Substitutions in a minibinder against a DC-UbP/UBTD2 domain protein

Target, the DC-UbP/UBTD2 N-terminal domain-containing protein from Selenastraceae: MGCFQSKEEAAPGARPRGGKQEQEVAQIRKAVWKADQPLTAAELKRRRDEFWDTQPYYGGSKEIWDVLKAAVASEPALAKVLLEAAEVKVVRHDMSVSYDSRGFRYELPQFVLADPTNLLP

Starting binder: SEEEEREILRKIALRIAQMIVEHFERLGLSLGGPEPKEDEKRLAKELGIKRGKELSFKEKLRFAKELFERWLERYPDMEGKEEVLEMFREAL

In silico complex, binder last:
């Protein structure tokens, strides 16, 4: 289906740049992970806050970081709508890797994507 | 035009995202919502939208609005929701 459309390309030199192609996923699924050591909710929140507060200084667009943050907080259906409308291409089912319309790559660690299965009360 | 339609959808999405982020930050809540149910499939069926088919602008707006309204049922004290609902009304 989609693979018959991607060949091609264009004028001479129309090959994909670098051959690095990550395809947008059709559906988003919540990440599932277990922490190496059990975490409290407070510790998890502190790690998440540090991540979200610092990443925009290293690159990307603040608006897109906000979209990703909201998408992680939302049910997958709403998250997909927000990401599509913001022109964010999600290339991993758990939302761990996405690209914005300018091609900037956003990586999200598991601890921001979902609560671990061994979260402490 | 298509460019204008994309910009409308983008503005709505960015506003919703800001609203969600500000809500959770104000309350000190950790981001990582509950495990979802199969709402997307049921909602698409209720709206007569088939998966895999490219949606028209109005269909995208209706789908987004319904998803947003269902999310608001979970967070009824969300600040800023009226601005977003007005954006949907003006675009529809």
């Amino acid at each position: 289906m989609g693979c018959f459309q991607s060949k091609e390309e264009a004028a001479p030199g129309a090959r994909p740049r670098g051959g690095k192609q990550e395809q947008e996923v059709a559906q988003i699924r919540k990440a599932v992970w277990k922490a190496d050591q059990p975490l409290t909710a407070a510790e998890l929140k502190r790690r998440r806050d540090e991540f979200w507060d610092t990443q925009p200084y290293y690159g990307g667009s603040k608006e897109i970081w906000d979209v990703l943050k909201a998408a992680v907080a939302s049910e997958p259906a709403l998250a997909k709508v927000l990401l599509e409308a913001a022109e964010v291409k999600v290339v991993r089912h758990d939302m761990s890797v996405s690209y914005d319309s300018r091609g900037f790559r956003y990586e999200l660690p598991q601890f921001v994507l979902a609560d671990p299965t061994n979260l402490l009360p | 035009s298509e460019e204008e339609e994309r910009e409308i959808l983008r503005k709505i999405a960015l506003r919703i995202a800001q609203m969600i982020v500000e809500h959770f930050e104000r309350l000190g809540l950790s981001l990582g919502g509950p495990e979802p149910k199969e709402d997307e499939k049921r909602l698409a069926k209720e709206l007569g939208i088939k998966r895999g088919k490219e949606l028209s602008f109005k269909e995208k707006l209706r789908f987004a609005k319904e998803l947003f309204e269902r999310w608001l049922e979970r967070y009824p004290d969300m600040e800023g929701k009226e601005e977003v609902l007005e954006m949907f009304r003006e675009a529809l």

The site is mostly helical. The binder's first helix lies across target V67, A70 and L82, flanked by salt bridges to target E63, K69 and E87. The following loop reaches target K30 and R48, and the third helix covers target A77, L78 and V81. All structures and outcomes here are computed, and none is measured. Each variant is compared with the reference, the best design so far, which is initially the starting binder.

1. Problem: Binder A13 rests on target L82 and A85, L14 on target E63, and the G33 backbone hydrogen-bonds to target K30. What is the effect of A13->V, L14->R and G33->E?

Solution: The predicted effect is strongly negative, and the model finds no reliable placement for the binder. Valine may crowd the space that alanine fills, or the loop may need glycine's flexibility, but the substitutions cannot be judged separately.

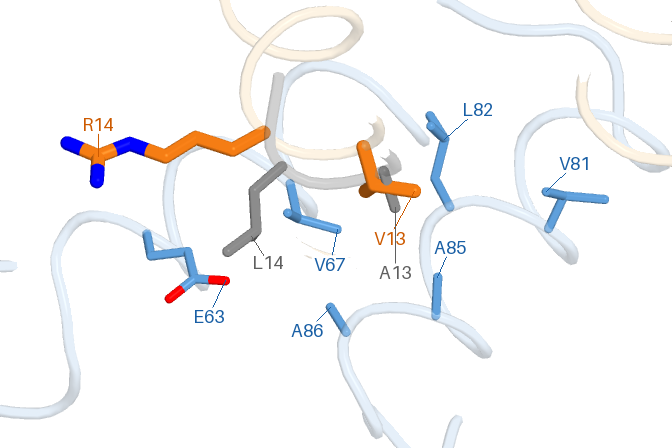
A13->V and L14->R near target E63, L82 and A85, with old side chains gray, new ones orange and target residues blue. The close-ups each come from a single predicted structure, whose polar contacts are dashed; the text follows the consensus of the predictions, so the two can differ.

2. Problem: Binder I20 touches target A70, and V21 touches target D66, K69 and A70. How do I20->Y and V21->Y fare together with G33->E, at the glycine bonded to target K30?

Solution: The calculation heavily disfavors them, and the binding mode is uncertain. Two aromatic rings may not fit against the target helix, although G33->E, shared with variant 1, could also be responsible.

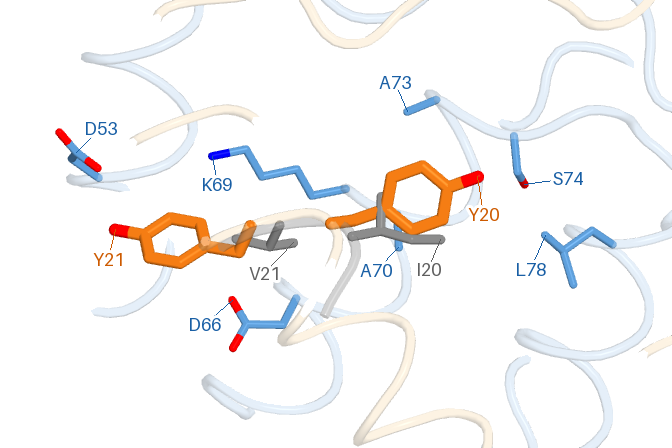
I20->Y and V21->Y beside target D66, K69 and A70.

3. Problem: Binder L9 grazes target A85. L31 contacts target K69 and A73, with a backbone hydrogen bond to target R48, and L67 covers target A77, L78 and V81. What follows from L9->D, L31->M and L67->F?

Solution: A large predicted loss follows. D9 lies against target A85, M31 adds target W52 and moves its backbone bond there, and F67 keeps leucine's partners. Binder V21 loses target A70. The bulkier phenylalanine may disturb the packing, but the contacts give no clear explanation.

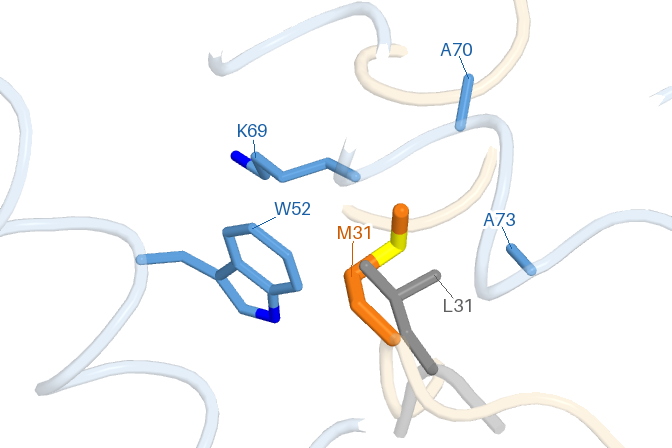
L31->M among target W52, K69 and A73.

4. Problem: Binder E35 brushes target K30, A64 brushes target V81, and K65 has no lasting contact. How does a variant with E35->Y, A64->M and K65->R compare?

Solution: It is predicted to bind better and becomes the reference, carrying all three forward. Y35 lies against target K30 and P76, and M64 against target V81. R65 makes no stable contact, and binder A13 loses target A85. Methionine's longer nonpolar side chain plausibly covers the valine better, though its contribution is not isolated.

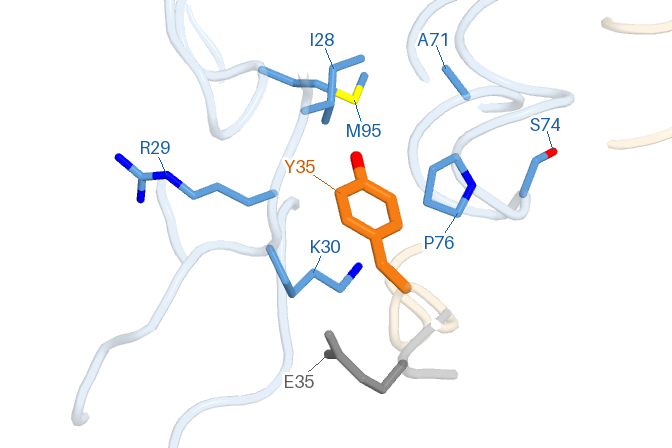
E35->Y near target K30 and P76.

5. Problem: Binder I16 sits on target L82, and V21 on target K69 and A70. What do I16->W and V21->Y do?

Solution: The variant is inferior by the score. W16 adds target L78, while Y21 hydrogen-bonds to target D66 but leaves A70. Elsewhere, binder A13 and M64 gain target A85 and L14 gains target V67, while Y35 loses target P76 and L67 loses target A77. The large rings may shift the fit enough to offset their new contacts.

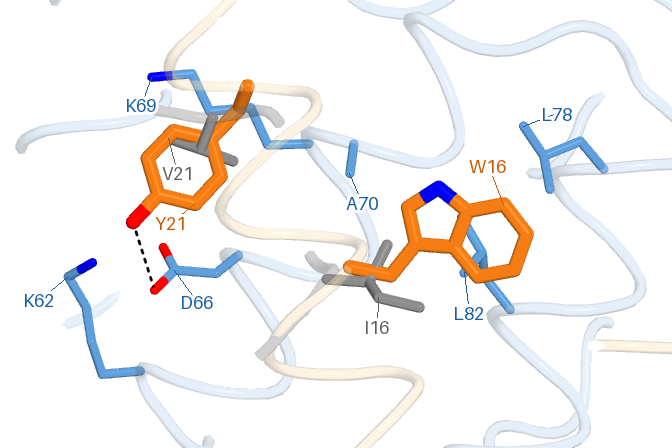
V21->Y and I16->W with target D66, K69, A70, L78 and L82.

6. Problem: Binder F24 touches target A73, and M64 touches target V81. What is predicted for F24->Y with M64->V?

Solution: The variant is predicted to bind much worse. Both positions keep their partners, although binder Y35 loses target K30, so the contacts hardly account for the size of the change. Valine may cover target V81 less well, or the tyrosine hydroxyl may be poorly accommodated.

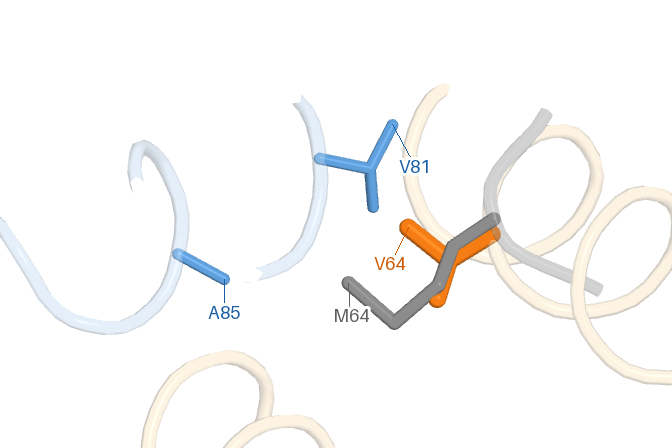
M64->V next to target V81 and A85.

7. Problem: Binder P36 contacts target E75, and M64 contacts target V81. How does the calculation treat P36->Q with M64->E?

Solution: It disfavors the pair. Q36 only skims target K30 and E75, E64 stays on target V81, and binder S30 gains target K45. A carboxylate is probably a poor neighbor for valine, and removing proline may loosen the loop.

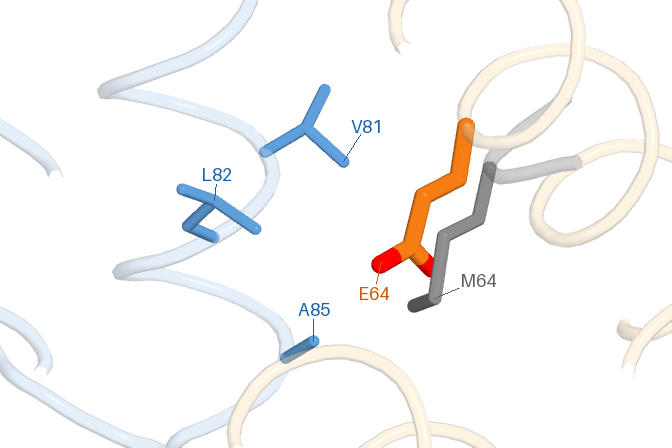
M64->E beside target V81, L82 and A85.

8. Problem: Binder A17 faces target V67, and E25 forms a salt bridge with target K69. What is the result of A17->I and E25->L?

Solution: The result is a predicted loss. I17 reaches target D66, V67, A70 and L82, but the binder shifts and its Y35 leaves target K30. L25 cannot form the salt bridge and makes only a glancing contact. Isoleucine may wedge the helices apart, and the missing charge pair may also matter.

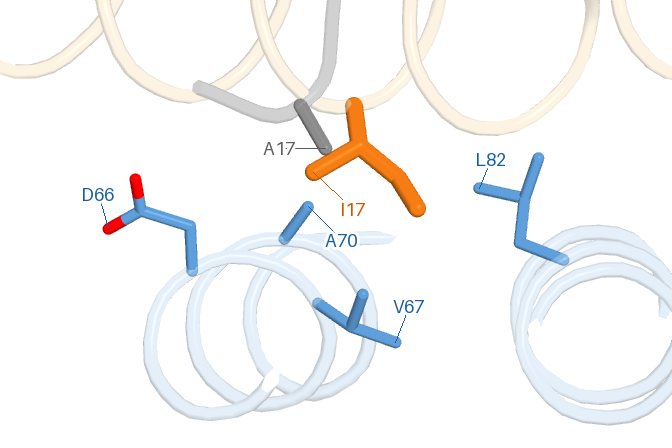
A17->I among target D66, V67, A70 and L82.

9. Problem: Binder I16 meets target L82, and I20 meets target A70. G32 lightly touches target K30, R48, V72, V112, A114 and D115. What happens with I16->K, I20->V and G32->D?

Solution: The variant is far inferior by the score, with no dependable model of the complex. Lysine brings a charge to a nonpolar patch, valine offers less surface, and aspartate adds a side chain in close quarters. Any of these could contribute.

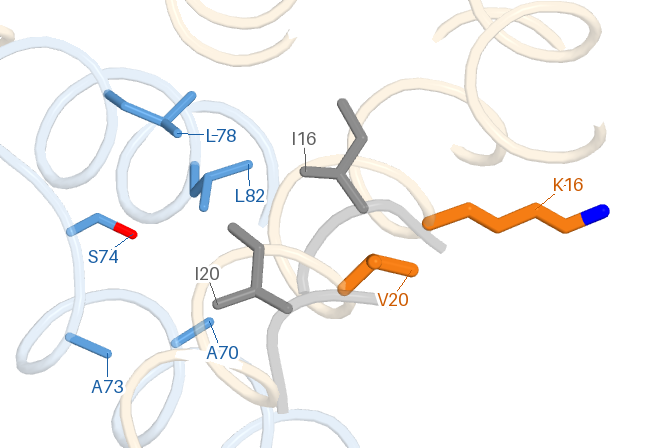
I20->V and I16->K laid onto the reference pose, near target A70, L78 and L82.

10. Problem: Binder R6 forms a salt bridge with target E87, while L9 grazes target A85 and Q18 grazes target D66. What is the effect of R6->D, L9->D and Q18->N?

Solution: The predicted effect is about neutral, so the reference stays. D6 has no lasting partner, and D9 and N18 remain marginal. Binder S30 gains target K45 and L31 gains target W52, while Y35 loses target K30. The E87 bridge seems dispensable here, and L9->D now looks a less likely cause of the loss in variant 3.

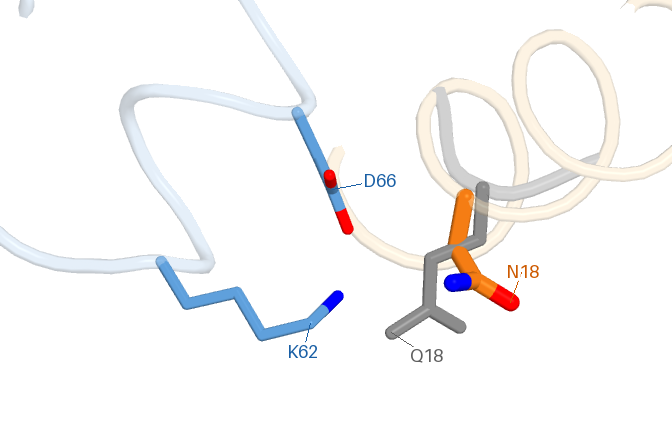
Q18->N near target K62 and D66.

11. Problem: Binder Y35 lies against target K30 and P76, and F63 against target V81. How do Y35->D and F63->L fare?

Solution: They give a predicted gain, and both enter the new reference. D35 has no persistent target contact, while L63 keeps target V81. The tyrosine's contacts are apparently unnecessary. Leucine may fit the nonpolar patch better, but neither substitution is tested alone.

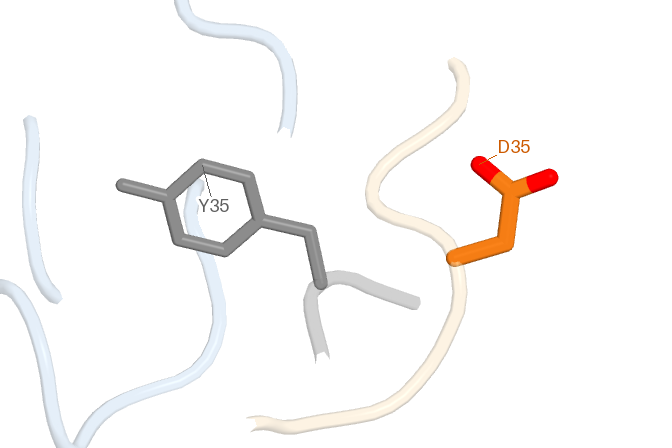
Y35->D, with the old binder laid onto the new pose and no target residue close enough to draw.

12. Problem: Binder D35 has no regular partner, and W71 touches target L78. What follows from D35->Y with W71->F?

Solution: The score is essentially unchanged, and neither is kept. Y35 returns to target K30, F71 touches target S74 and L78, and binder R74 loses its packing against target E75. Unless the effects cancel, position 35 matters little and a smaller ring suffices at 71.

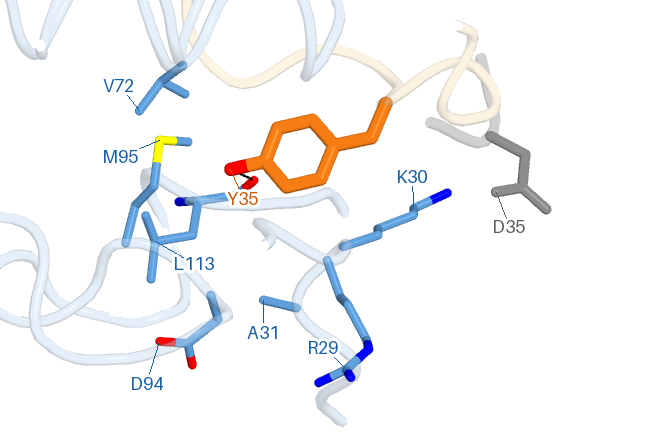
D35->Y, with the old binder laid onto the new pose, near target R29, K30 and M95.

13. Problem: Binder L31 contacts target V72 and A73. E40 contacts target A77 and forms a salt bridge with target K80. How does a variant with L31->E and E40->D compare?

Solution: It is predicted to bind about as well, and the reference stands. E31 only brushes its neighbors, including target R48 and K69, while the shorter D40 touches target P76 and loses the bridge. Nearby positive charges may make up for the lost leucine packing.

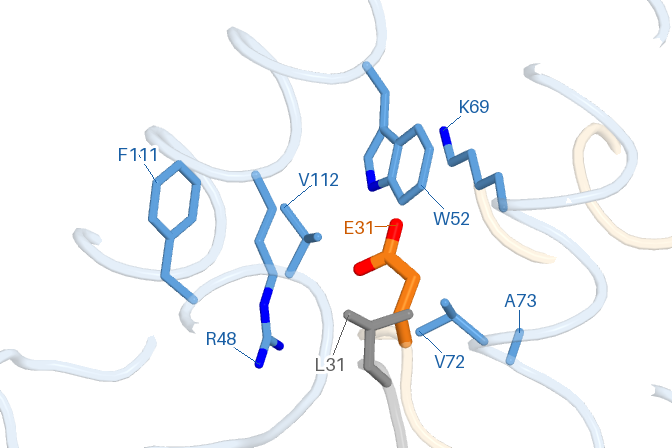
L31->E among target R48, W52, K69, V72 and A73.

14. Problem: Binder R6, R10 and E25 form salt bridges with target E87, E63 and K69, respectively, and R10 also hydrogen-bonds to the target A86 backbone. What do R6->K, R10->E and E25->Y do?

Solution: The calculation strongly disfavors them and gives no trustworthy pose. Position 6 tolerates even aspartate in variant 10, so suspicion falls on the other two. E10 may be repelled by target E63, and Y25 cannot form a salt bridge with target K69.

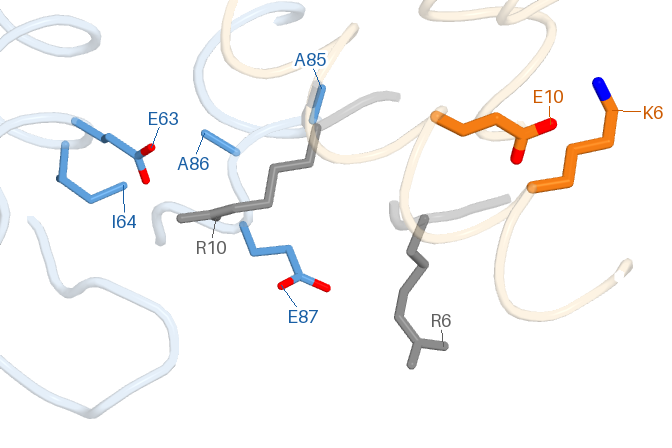
R10->E and R6->K laid onto the reference pose, near target E63, A86 and E87.

15. Problem: Binder A13 rests on target L82, and P36 on target P76. What is predicted for A13->K with P36->Q?

Solution: The predicted effect is sharply negative, and the binder's position is unresolved. A long, charged lysine probably suits this nonpolar spot poorly. Valine at 13 also accompanies a large loss, which suggests limited room, although P36->Q likewise appears in another disfavored variant.

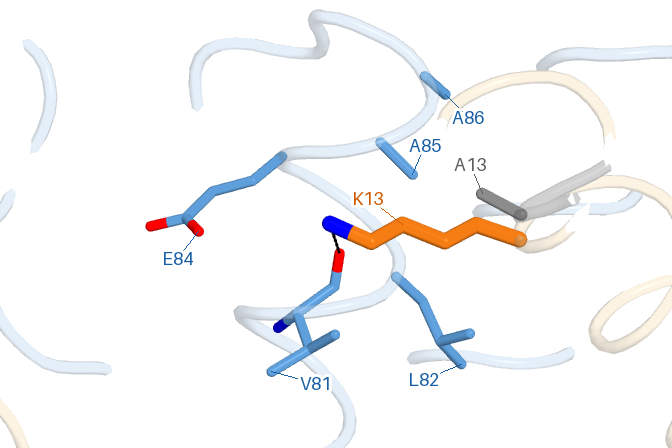
A13->K near target V81, L82 and A85.

16. Problem: Binder R10 forms a salt bridge with target E63 and a hydrogen bond to the target A86 backbone. R74 forms a salt bridge with target E75. What is the effect of R10->K and R74->N?

Solution: There is no clear predicted change, and the reference is retained. K10 simply lies against target A86, and N74 has no stable contact. Neither bridge appears essential. Set beside variant 14, this suggests that avoiding a negative charge at 10 matters more than arginine's particular bonds.

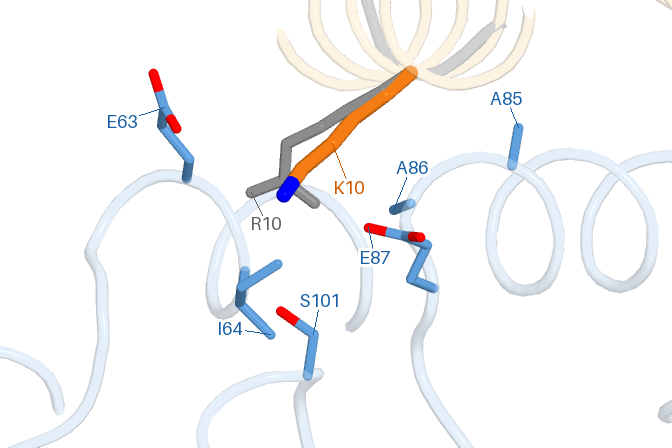
R10->K near target E63, A86 and E87.

The best design overall is variant 11, which differs from the start by E35->D, F63->L, A64->M and K65->R. It is predicted to bind better than the starting binder, and its interface is modelled with confidence.

Final binder: SEEEEREILRKIALRIAQMIVEHFERLGLSLGGPDPKEDEKRLAKELGIKRGKELSFKEKLRLMRELFERWLERYPDMEGKEEVLEMFREAL

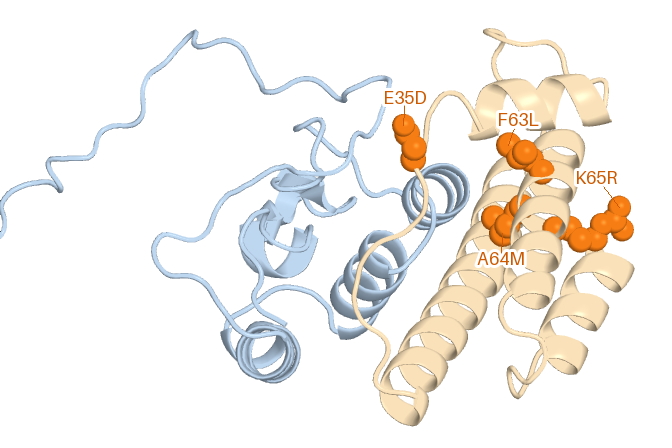
The final complex, with the target pale blue, the binder pale orange and side chains that differ from the start as orange spheres.

What does this target want from a binder? Since every variant combines substitutions, the lessons for individual positions are inferences. The predictions favor a close, nonpolar fit along the binder's first helix: small A13 and A17 against target L82 and V67, aliphatic I16, I20 and V21 against target L82 and A70, and F24 against target A73. On the third helix, they favor L63, M64 and L67 around target V81, with L67 also covering target L78, where tryptophan or phenylalanine serves at binder position 71.

Around that core, the predictions favor arginine or lysine at binder position 10, glutamate at 25 opposite target K69, and keeping the loop's G32, G33 and P36. Binder positions 6, 9, 18, 35, 40 and 74 appear more forgiving. The changes to avoid are extra bulk at 13, 16, 17, 20, 21 or 67, charges against target V81 or L82, and an acidic side chain at 10 facing target E63.